A binder for this site faces a mixed chemical problem: a largely helical surface where nonpolar side chains lie among glutamates, lysine and polar amides. It must cover the greasy parts while accommodating the charges beside them. The target is tRNA-dihydrouridine synthase B from Enterobacterales, possibly a single domain of it, and the binder is a nanobody. Every structure and binding effect described here is a computational prediction rather than a measurement.

Target sequence: MLPPLPLAEVKRLLCAHVRELHDFYGPAKGYRIARKHVSWYLQEHAPNDQFRRTFNAIEDASEQLEALEAYFEILRKQK

Starting nanobody: QVKLEESGGGLVQAGGSLRLSCAASGRINSRFIMGWFRQTPGKERELVAAIDWKFDFSHYADSVKGRFTISRDNAKSTVYLQMNSLKPEDTAVYYCAAFDYTSSLDYWGPGTQVTVSS

Folding the sequences together gives this model.
């Protein structure tokens, strides 16, 4: 019965989690682990098949975070 | 700092197609998102489609998905909206927009009228 999280909070939590994965596993392995977590998180809160496919093709930790920034900005403008 | 200019609007019969272009002048970098919004009198401006300047993803309003395609040409600093299978309800002023999400600065074009007759 809790209200859905605001978009800004979803972004903050997801980006923080992705940074933690990158830090824990290292950037080379961390970006692969992040793909699964981002897919699960976004399917629940902000699904987009084109973004999922684009995100899963990224092979660089910093670019994953840049893509998330861009995606959430698009979603913010939707409203 | 960034100036946007739309072209390609006009009058078309239902079922027809139009292609909108938006040329940007000024600095466009990888931190920009570009897109198209539309507005009819008495309604709020709505997002139609958006595309990031670096990665290969786009986002569409449900009402245009499958009919409209956004694309970009980074060398020409231009974004396009291919509008197919047009319906009278697509009639609106279409605005090009560019968003620098690192500075929260928004840039808007003057808009171009699209009118779809039945």
């Amino acid at each position: 019965m809790l209200p859905p999280l605001p978009l800004a909070e979803v972004k903050r939590l997801l980006c923080a989690h992705v940074r933690e994965l990158h830090d824990f596993y290292g950037p080379a392995k961390g970006y692969r682990i992040a793909r699964k977590h981002v897919s699960w998180y976004l399917q629940e809160h902000a699904p987009n098949d084109q973004f999922r496919r684009t995100f899963n093709a990224i092979e660089d930790a910093s670019e994953q975070l840049e893509a998330l920034e861009a995606y959430f900005e698009i979603l913010r403008k939707q409203k | 700092q960034v100036k946007l200019e739309e072209s390609g609007g006009g009058l078309v019969q239902a079922g027809g197609s139009l292609r909108l272009s938006c040329a940007a002048s000024g600095r466009i970098n990888s931190r920009f998102i570009m897109g198209w919004f539309r507005q009819t009198p008495g309604k709020e401006r709505e997002l139609v489609a958006a595309i990031d300047w670096k990665f290969d993803f786009s986002h569409y309003a449900d009402s245009v998905k499958g009919r409209f395609t956004i694309s970009r040409d980074n060398a020409k600093s231009t974004v396009y909206l291919q509008m197919n299978s047009l319906k009278p309800e697509d009639t609106a002023v279409y605005y090009c927009a560019a968003f620098d999400y690192t500075s929260s600065l928004d840039y808007w074009g003057p808009g171009t009228q699209v009118t779809v007759s039945s």

Numbering is sequential along each chain, not by an antibody scheme. Each variant makes a substitution in the parent, the best nanobody so far, and is compared with it.

## Variant 1: position 99

Problem: In CDR3, the binder's Phe99 rests against the target's Lys77. Is glutamate in place of Phe99 worth it?

Solution: Not for binding; no change is expected. The glutamate forms salt bridges with the target's Arg76 and Lys77 but sits near its like-charged Glu73. Gains and costs may cancel, and the parent stays.

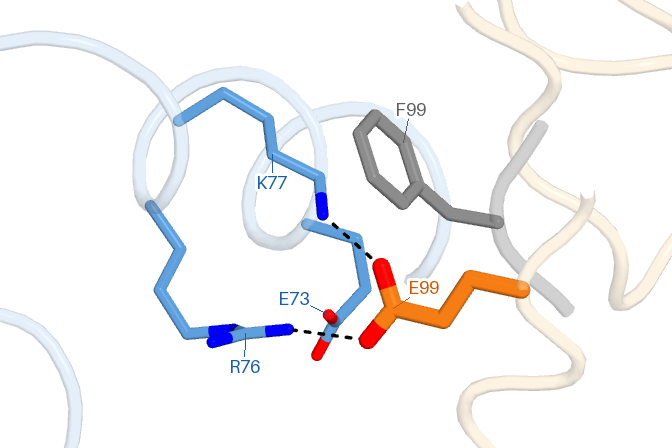
Glutamate in place of Phe99, with the old side chain gray, the new one orange, and the target's Glu73, Arg76 and Lys77 blue. Each close-up shows one of several predicted models, with close polar atoms joined by dashes; the description keeps to bonds found in a majority of the models.

## Variant 2: position 100

Problem: The binder's Asp100, in CDR3, has no steady contact with the target. Is tyrosine in place of Asp100 a help, a hindrance or neither?

Solution: A predicted help, and this becomes the parent. The tyrosine makes no steady contact either, so the effect seems indirect. The binder's Arg31 gains a salt bridge with the target's Glu66, and its Asp106 no longer lies near the target's Glu73. Shedding a negative charge near an acidic surface may contribute.

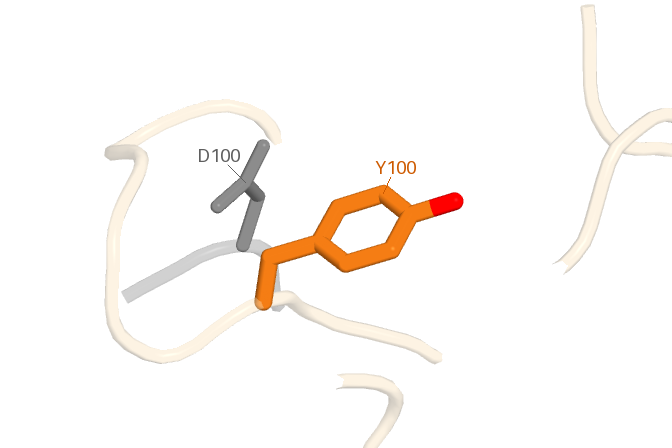
Tyrosine in place of Asp100, with no target residue close enough to draw.

## Variant 3: position 58

Problem: The binder's Ser58, in CDR2, hydrogen-bonds through its backbone to the target's Asn48 and Gln50, and through its side chain to Gln50. What does threonine in place of Ser58 do to affinity?

Solution: Nothing meaningful; predicted affinity holds steady and the parent stays. The backbone bond to Gln50 goes, but the others survive, probably because threonine is so similar to serine.

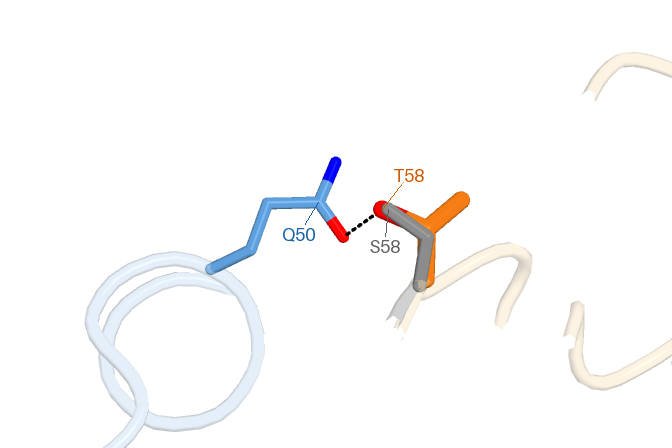
Threonine in place of Ser58, beside the target's Gln50.

## Variant 4: position 55

Problem: The binder's Phe55, in CDR2, lies against the target's Ile58, Glu63, Glu66 and Ala67. Is isoleucine in place of Phe55 worthwhile?

Solution: Probably not; binding is predicted to fall, so the parent stays. Isoleucine touches only the target's Thr54 and Ala67. Although nonpolar, it apparently lacks the reach and flat face needed to cover this patch.

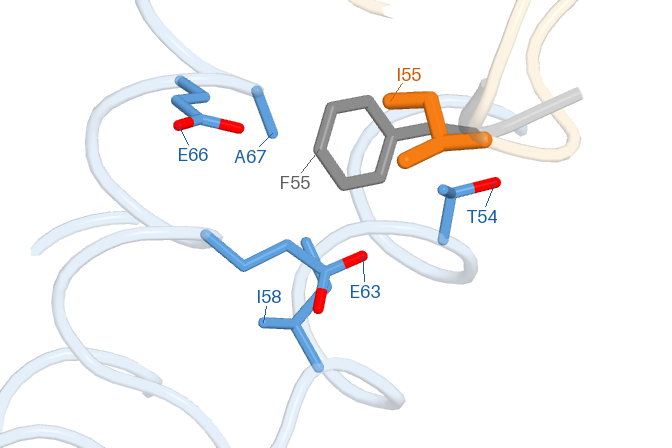
Isoleucine in place of Phe55, with the target's Thr54, Ile58, Glu63, Glu66 and Ala67.

## Variant 5: position 54

Problem: The binder's Lys54, in CDR2, forms salt bridges with the target's Glu63 and Glu66. What is the verdict on serine in place of Lys54?

Solution: A predicted hindrance, and the parent is kept. Serine makes no steady contact, and the binder's Tyr101 also lets go of Glu66. A short, neutral side chain presumably cannot replace a long, positive one at this acidic patch.

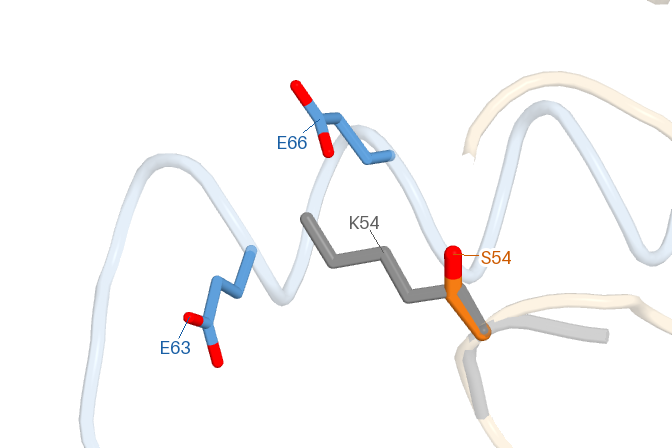
Serine in place of Lys54, with the target's Glu63 and Glu66.

## Variant 6: position 33

Problem: In CDR1, the binder's Ile33 nestles against the target's Ala70, Glu73 and Ile74. How does tyrosine in place of Ile33 affect affinity?

Solution: It lowers predicted affinity sharply, so the parent stays. Tyrosine hydrogen-bonds to Glu73 and reaches the target's Lys77 but leaves Ala70, while the binder's His59, Phe99 and Tyr101 each lose contact elsewhere. The ring is probably too bulky, disturbing the surrounding fit.

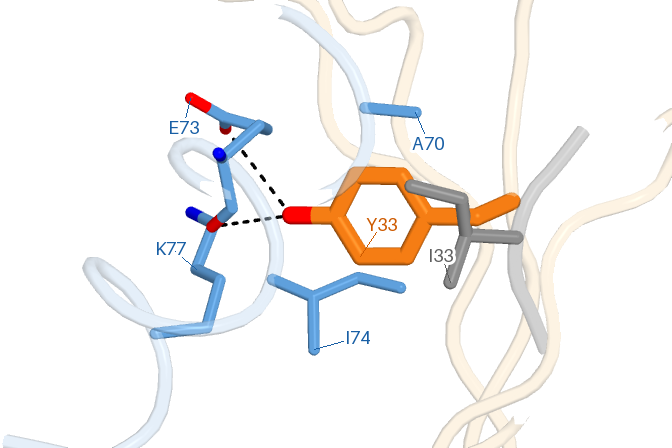
Tyrosine in place of Ile33, with the target's Ala70, Glu73, Ile74 and Lys77.

## Variant 7: position 101

Problem: The binder's Tyr101, in CDR3, hydrogen-bonds to the target's Glu66 and lies along Glu66, Glu69, Ala70 and Glu73. Is histidine in place of Tyr101 worth making?

Solution: Not for binding, where no change is expected; the parent stays. Histidine loses Glu66 but keeps the rest, suggesting that a smaller ring covers enough of this helix.

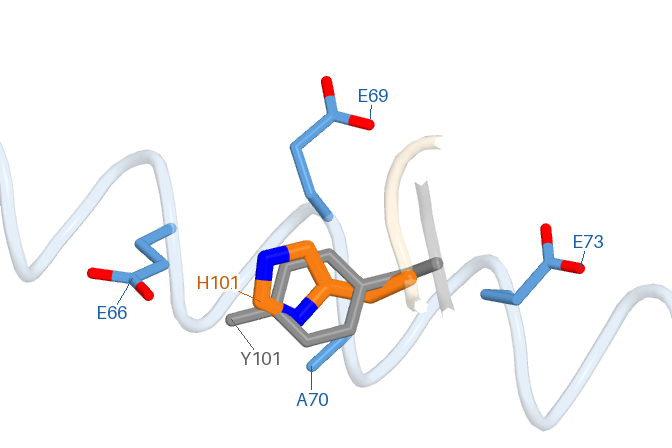
Histidine in place of Tyr101, with the target's Glu66, Glu69, Ala70 and Glu73.

## Variant 8: position 52

Problem: The binder's Asp52, in CDR2, only grazes the target's Ala70. Does proline in place of Asp52 help, hinder or do neither?

Solution: It is predicted to help, and joins Tyr100 in the new parent. Proline settles against the target's Ala70 and Ile74, while the binder's Phe55 shifts from Glu63 toward Thr54 and Ala70. A compact, uncharged ring likely suits this nonpolar spot better than a carboxylate, and may also steady the loop.

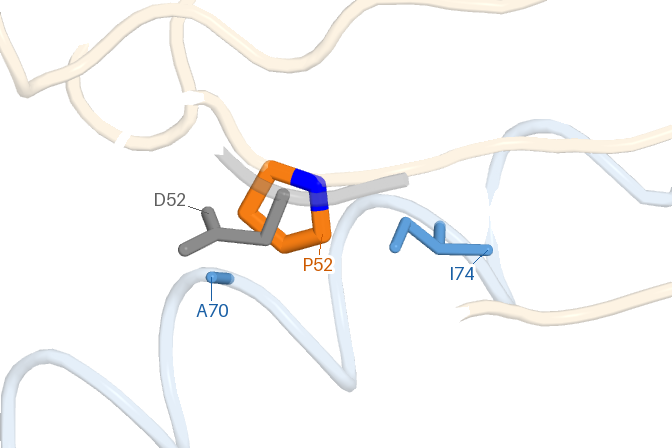
Proline in place of Asp52, with the target's Ala70 and Ile74.

## Variant 9: position 58

Problem: With Pro52 present, the binder's Ser58 still hydrogen-bonds to the target's Asn48 and Gln50. What does threonine in place of Ser58 do to affinity now?

Solution: Nothing meaningful is predicted, and the parent stays. Threonine retains all of serine's hydrogen bonds, so its extra methyl group seems merely tolerated.

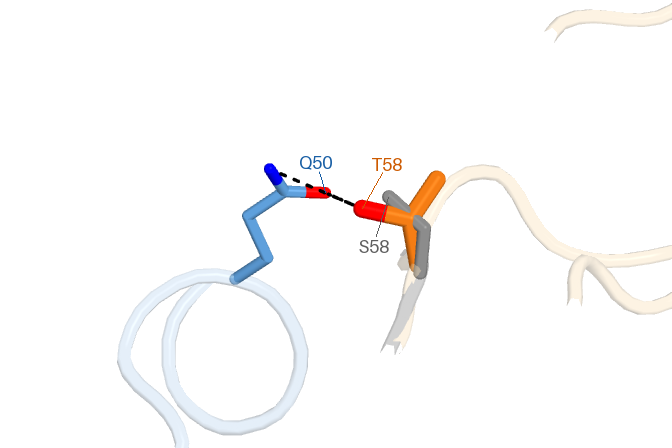
Threonine in place of Ser58, shown with the target's Gln50.

## Variant 10: position 99

Problem: The binder's Phe99 now touches the target's Glu73 and Lys77. Is tryptophan in place of Phe99 worth it?

Solution: Not for binding; no change is expected, so the parent remains. Tryptophan keeps those contacts and also reaches the target's Ile74. There appears to be room for a larger ring but little reward.

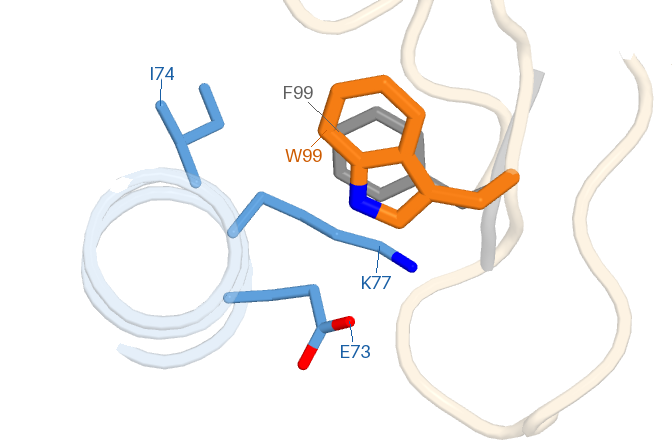
Tryptophan in place of Phe99, with the target's Glu73, Ile74 and Lys77.

## Variant 11: position 57

Problem: The binder's Phe57, in CDR2, sits among the target's Gln50, Phe51, Thr54, Ala70, Tyr71 and Ile74. Is leucine in place of Phe57 a help, a hindrance or neither?

Solution: A predicted hindrance; the parent is kept. Leucine holds on to Phe51 alone. This partly aromatic pocket probably needs a broad ring to fill it, and hydrophobicity by itself falls short.

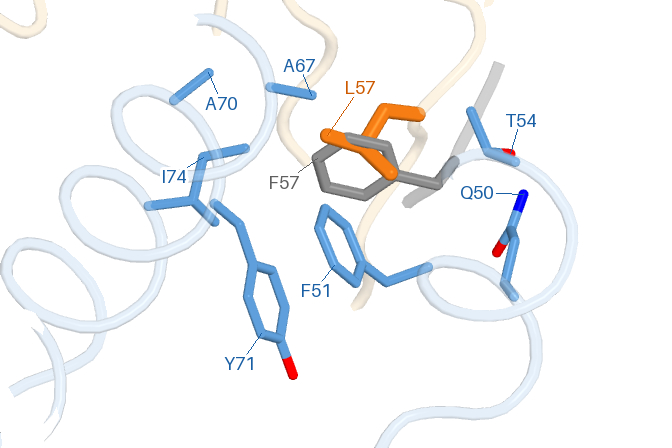
Leucine in place of Phe57, with target residues including Phe51, Thr54, Tyr71 and Ile74.

## Variant 12: position 52

Problem: The binder's Pro52 fits against the target's Ala70 and Ile74. What does tyrosine in place of Pro52 do to affinity?

Solution: It lowers predicted affinity greatly, and the parent stays. Tyrosine keeps Ala70 but loses Ile74, and the binder's Phe55, Asp56 and Phe57 all give up contacts with the target's Ala70 or Thr54. A large ring likely crowds the space and displaces the loop.

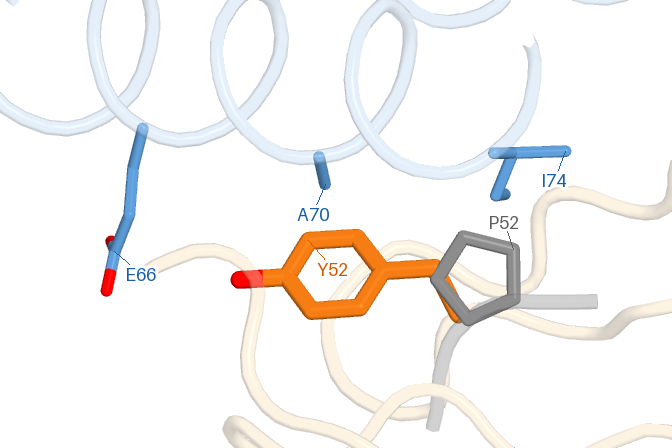
Tyrosine in place of Pro52, with the target's Glu66, Ala70 and Ile74.

## Variant 13: position 58

Problem: The binder's Ser58 bonds to the target's Gln50 by side chain and backbone, and to Asn48 by backbone. Is arginine in place of Ser58 worthwhile?

Solution: Not for binding; no change is expected, and the parent stays. Arginine leans on Gln50 without the side-chain hydrogen bond, while the backbone bonds persist. The backbone seems to do the main work here.

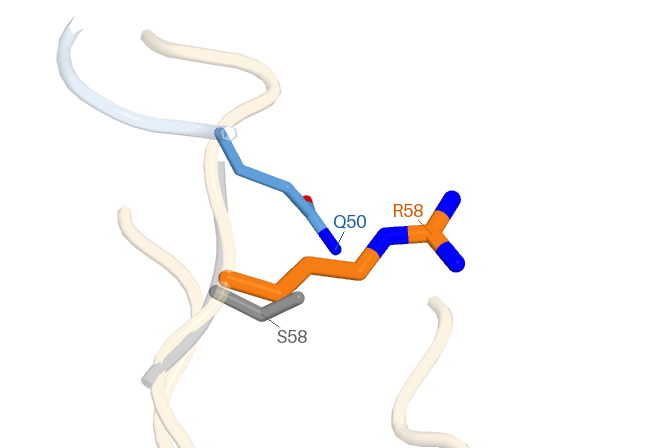
Arginine in place of Ser58, beside the target's Gln50.

## Variant 14: position 57

Problem: The binder's Phe57 occupies the pocket lined by the target's Gln50, Phe51, Thr54, Ala70, Tyr71 and Ile74. What is the verdict on tyrosine in place of Phe57?

Solution: Neither help nor hindrance is predicted, so the parent stays. Tyrosine loses Ala70 and Ile74, keeps the rest, and hydrogen-bonds to the target's backbone at Ala67 and Tyr71. The ring probably preserves the fit, with the new bonds offsetting the lost packing.

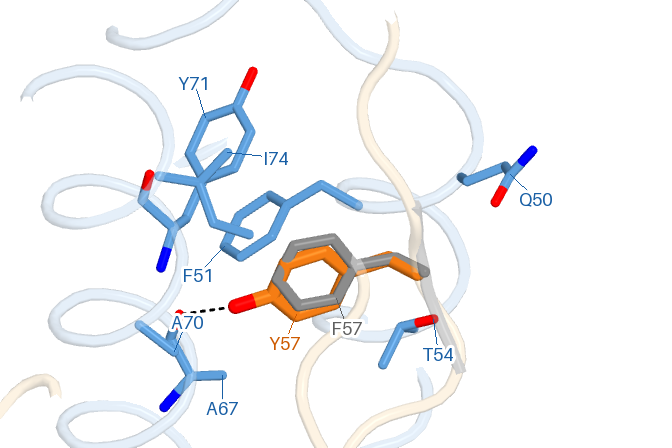
Tyrosine in place of Phe57, with target residues including Phe51, Ala67, Tyr71 and Ile74.

## Variant 15: position 30

Problem: The binder's Ser30, in CDR1, makes no steady target contact. How does lysine in place of Ser30 affect affinity?

Solution: Predicted affinity holds steady, and the parent remains. Lysine finds no steady partner either, suggesting that positive charge adds little without an acid to pair with.

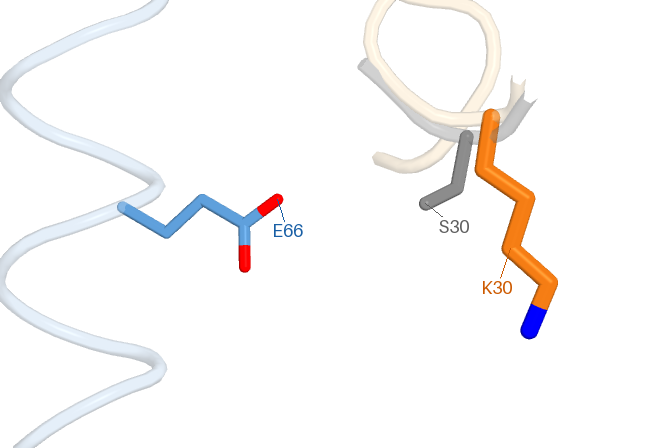
Lysine in place of Ser30, with the target's Glu66.

## Variant 16: position 99

Problem: In the parent carrying Pro52 and Tyr100, Phe99 lies against the target's Glu73 and Lys77. Is glutamate in place of Phe99 worth it here?

Solution: Probably not; binding is predicted to fall, and the parent stays. Glutamate again pairs with the target's Arg76 and Lys77 and sits near Glu73. This time the binder's Phe57 loses the target's Ile74, and Tyr101 loses Glu66. Those losses may tip a balance that was even in the starting design.

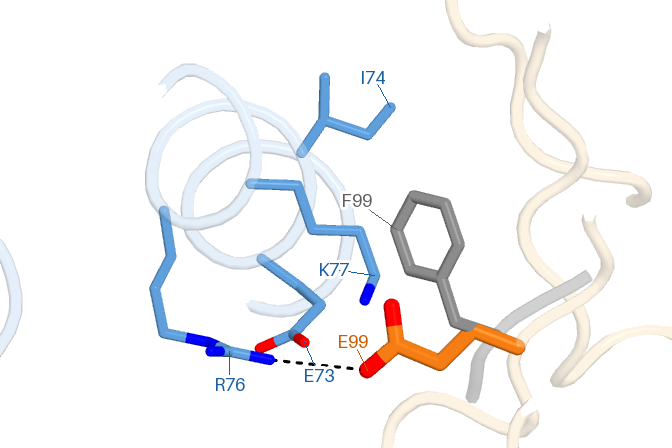
Glutamate in place of Phe99, with the target's Glu73, Ile74, Arg76 and Lys77.

## Variant 17: position 101

Problem: The binder's Tyr101 covers the target's Glu66, Glu69, Ala70 and Glu73, hydrogen-bonding to Glu66. Does phenylalanine in place of Tyr101 help, hinder or do neither?

Solution: Neither, by prediction, so the parent stays. The ring keeps its packing without the hydrogen bond. As with histidine, the hydroxyl appears dispensable.

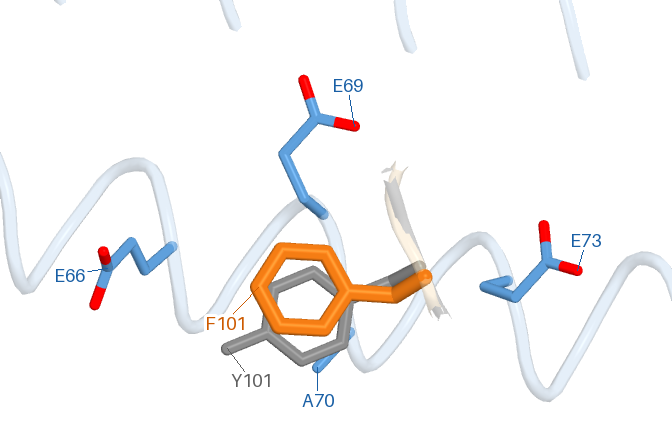
Phenylalanine in place of Tyr101, with the target's Glu66, Glu69, Ala70 and Glu73.

## Variant 18: position 56

Problem: The binder's Asp56, in CDR2, hydrogen-bonds through its backbone to the target's Thr54. What does asparagine in place of Asp56 do to affinity?

Solution: Nothing meaningful is predicted, and the parent stays. Asparagine makes the same backbone bond, which presumably does not depend on side-chain charge.

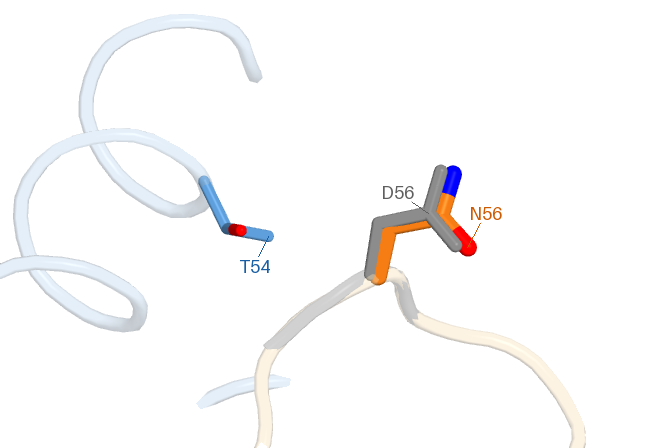
Asparagine in place of Asp56, beside the target's Thr54.

## What the target wants

The best design overall is variant 8, with proline in place of Asp52 and tyrosine in place of Asp100. It is predicted to bind better than the start, and its modelled interface is moderately confident.

Final nanobody: QVKLEESGGGLVQAGGSLRLSCAASGRINSRFIMGWFRQTPGKERELVAAIPWKFDFSHYADSVKGRFTISRDNAKSTVYLQMNSLKPEDTAVYYCAAFYYTSSLDYWGPGTQVTVSS

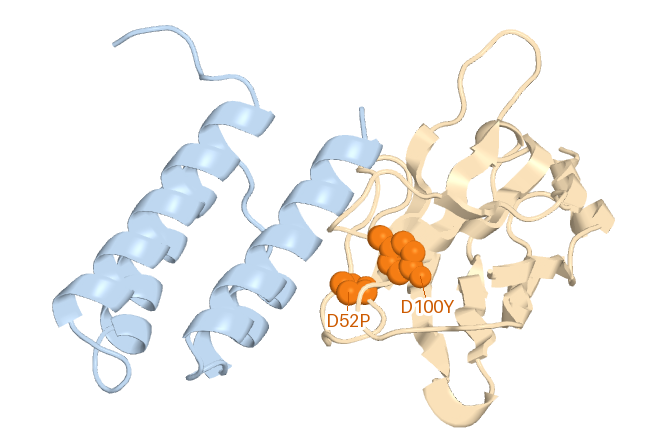
The final complex, with the target pale blue, the binder pale orange and the side chains that differ from the start as orange spheres.

The predictions favor an interface carried mainly by CDR2. They favor an aromatic ring at binder position 57 for the pocket by the target's Phe51 and Tyr71, phenylalanine at 55, and lysine at 54 facing the target's Glu63 and Glu66. Against the target's Ala70 and Ile74, they favor compact, nonpolar side chains: isoleucine at 33 and proline at 52. Tyrosine is preferred to aspartate at 100, apparently indirectly.

Binder positions 99 and 101 accept each ring tried, while 56 and 58 seem to act through the backbone and leave some freedom of side chain. The predictions argue against bulky rings at 33 and 52, smaller aliphatic side chains at 55 and 57, and removing the charge at 54. Glutamate at 99 is neutral at best, a reminder that new salt bridges need not improve predicted binding.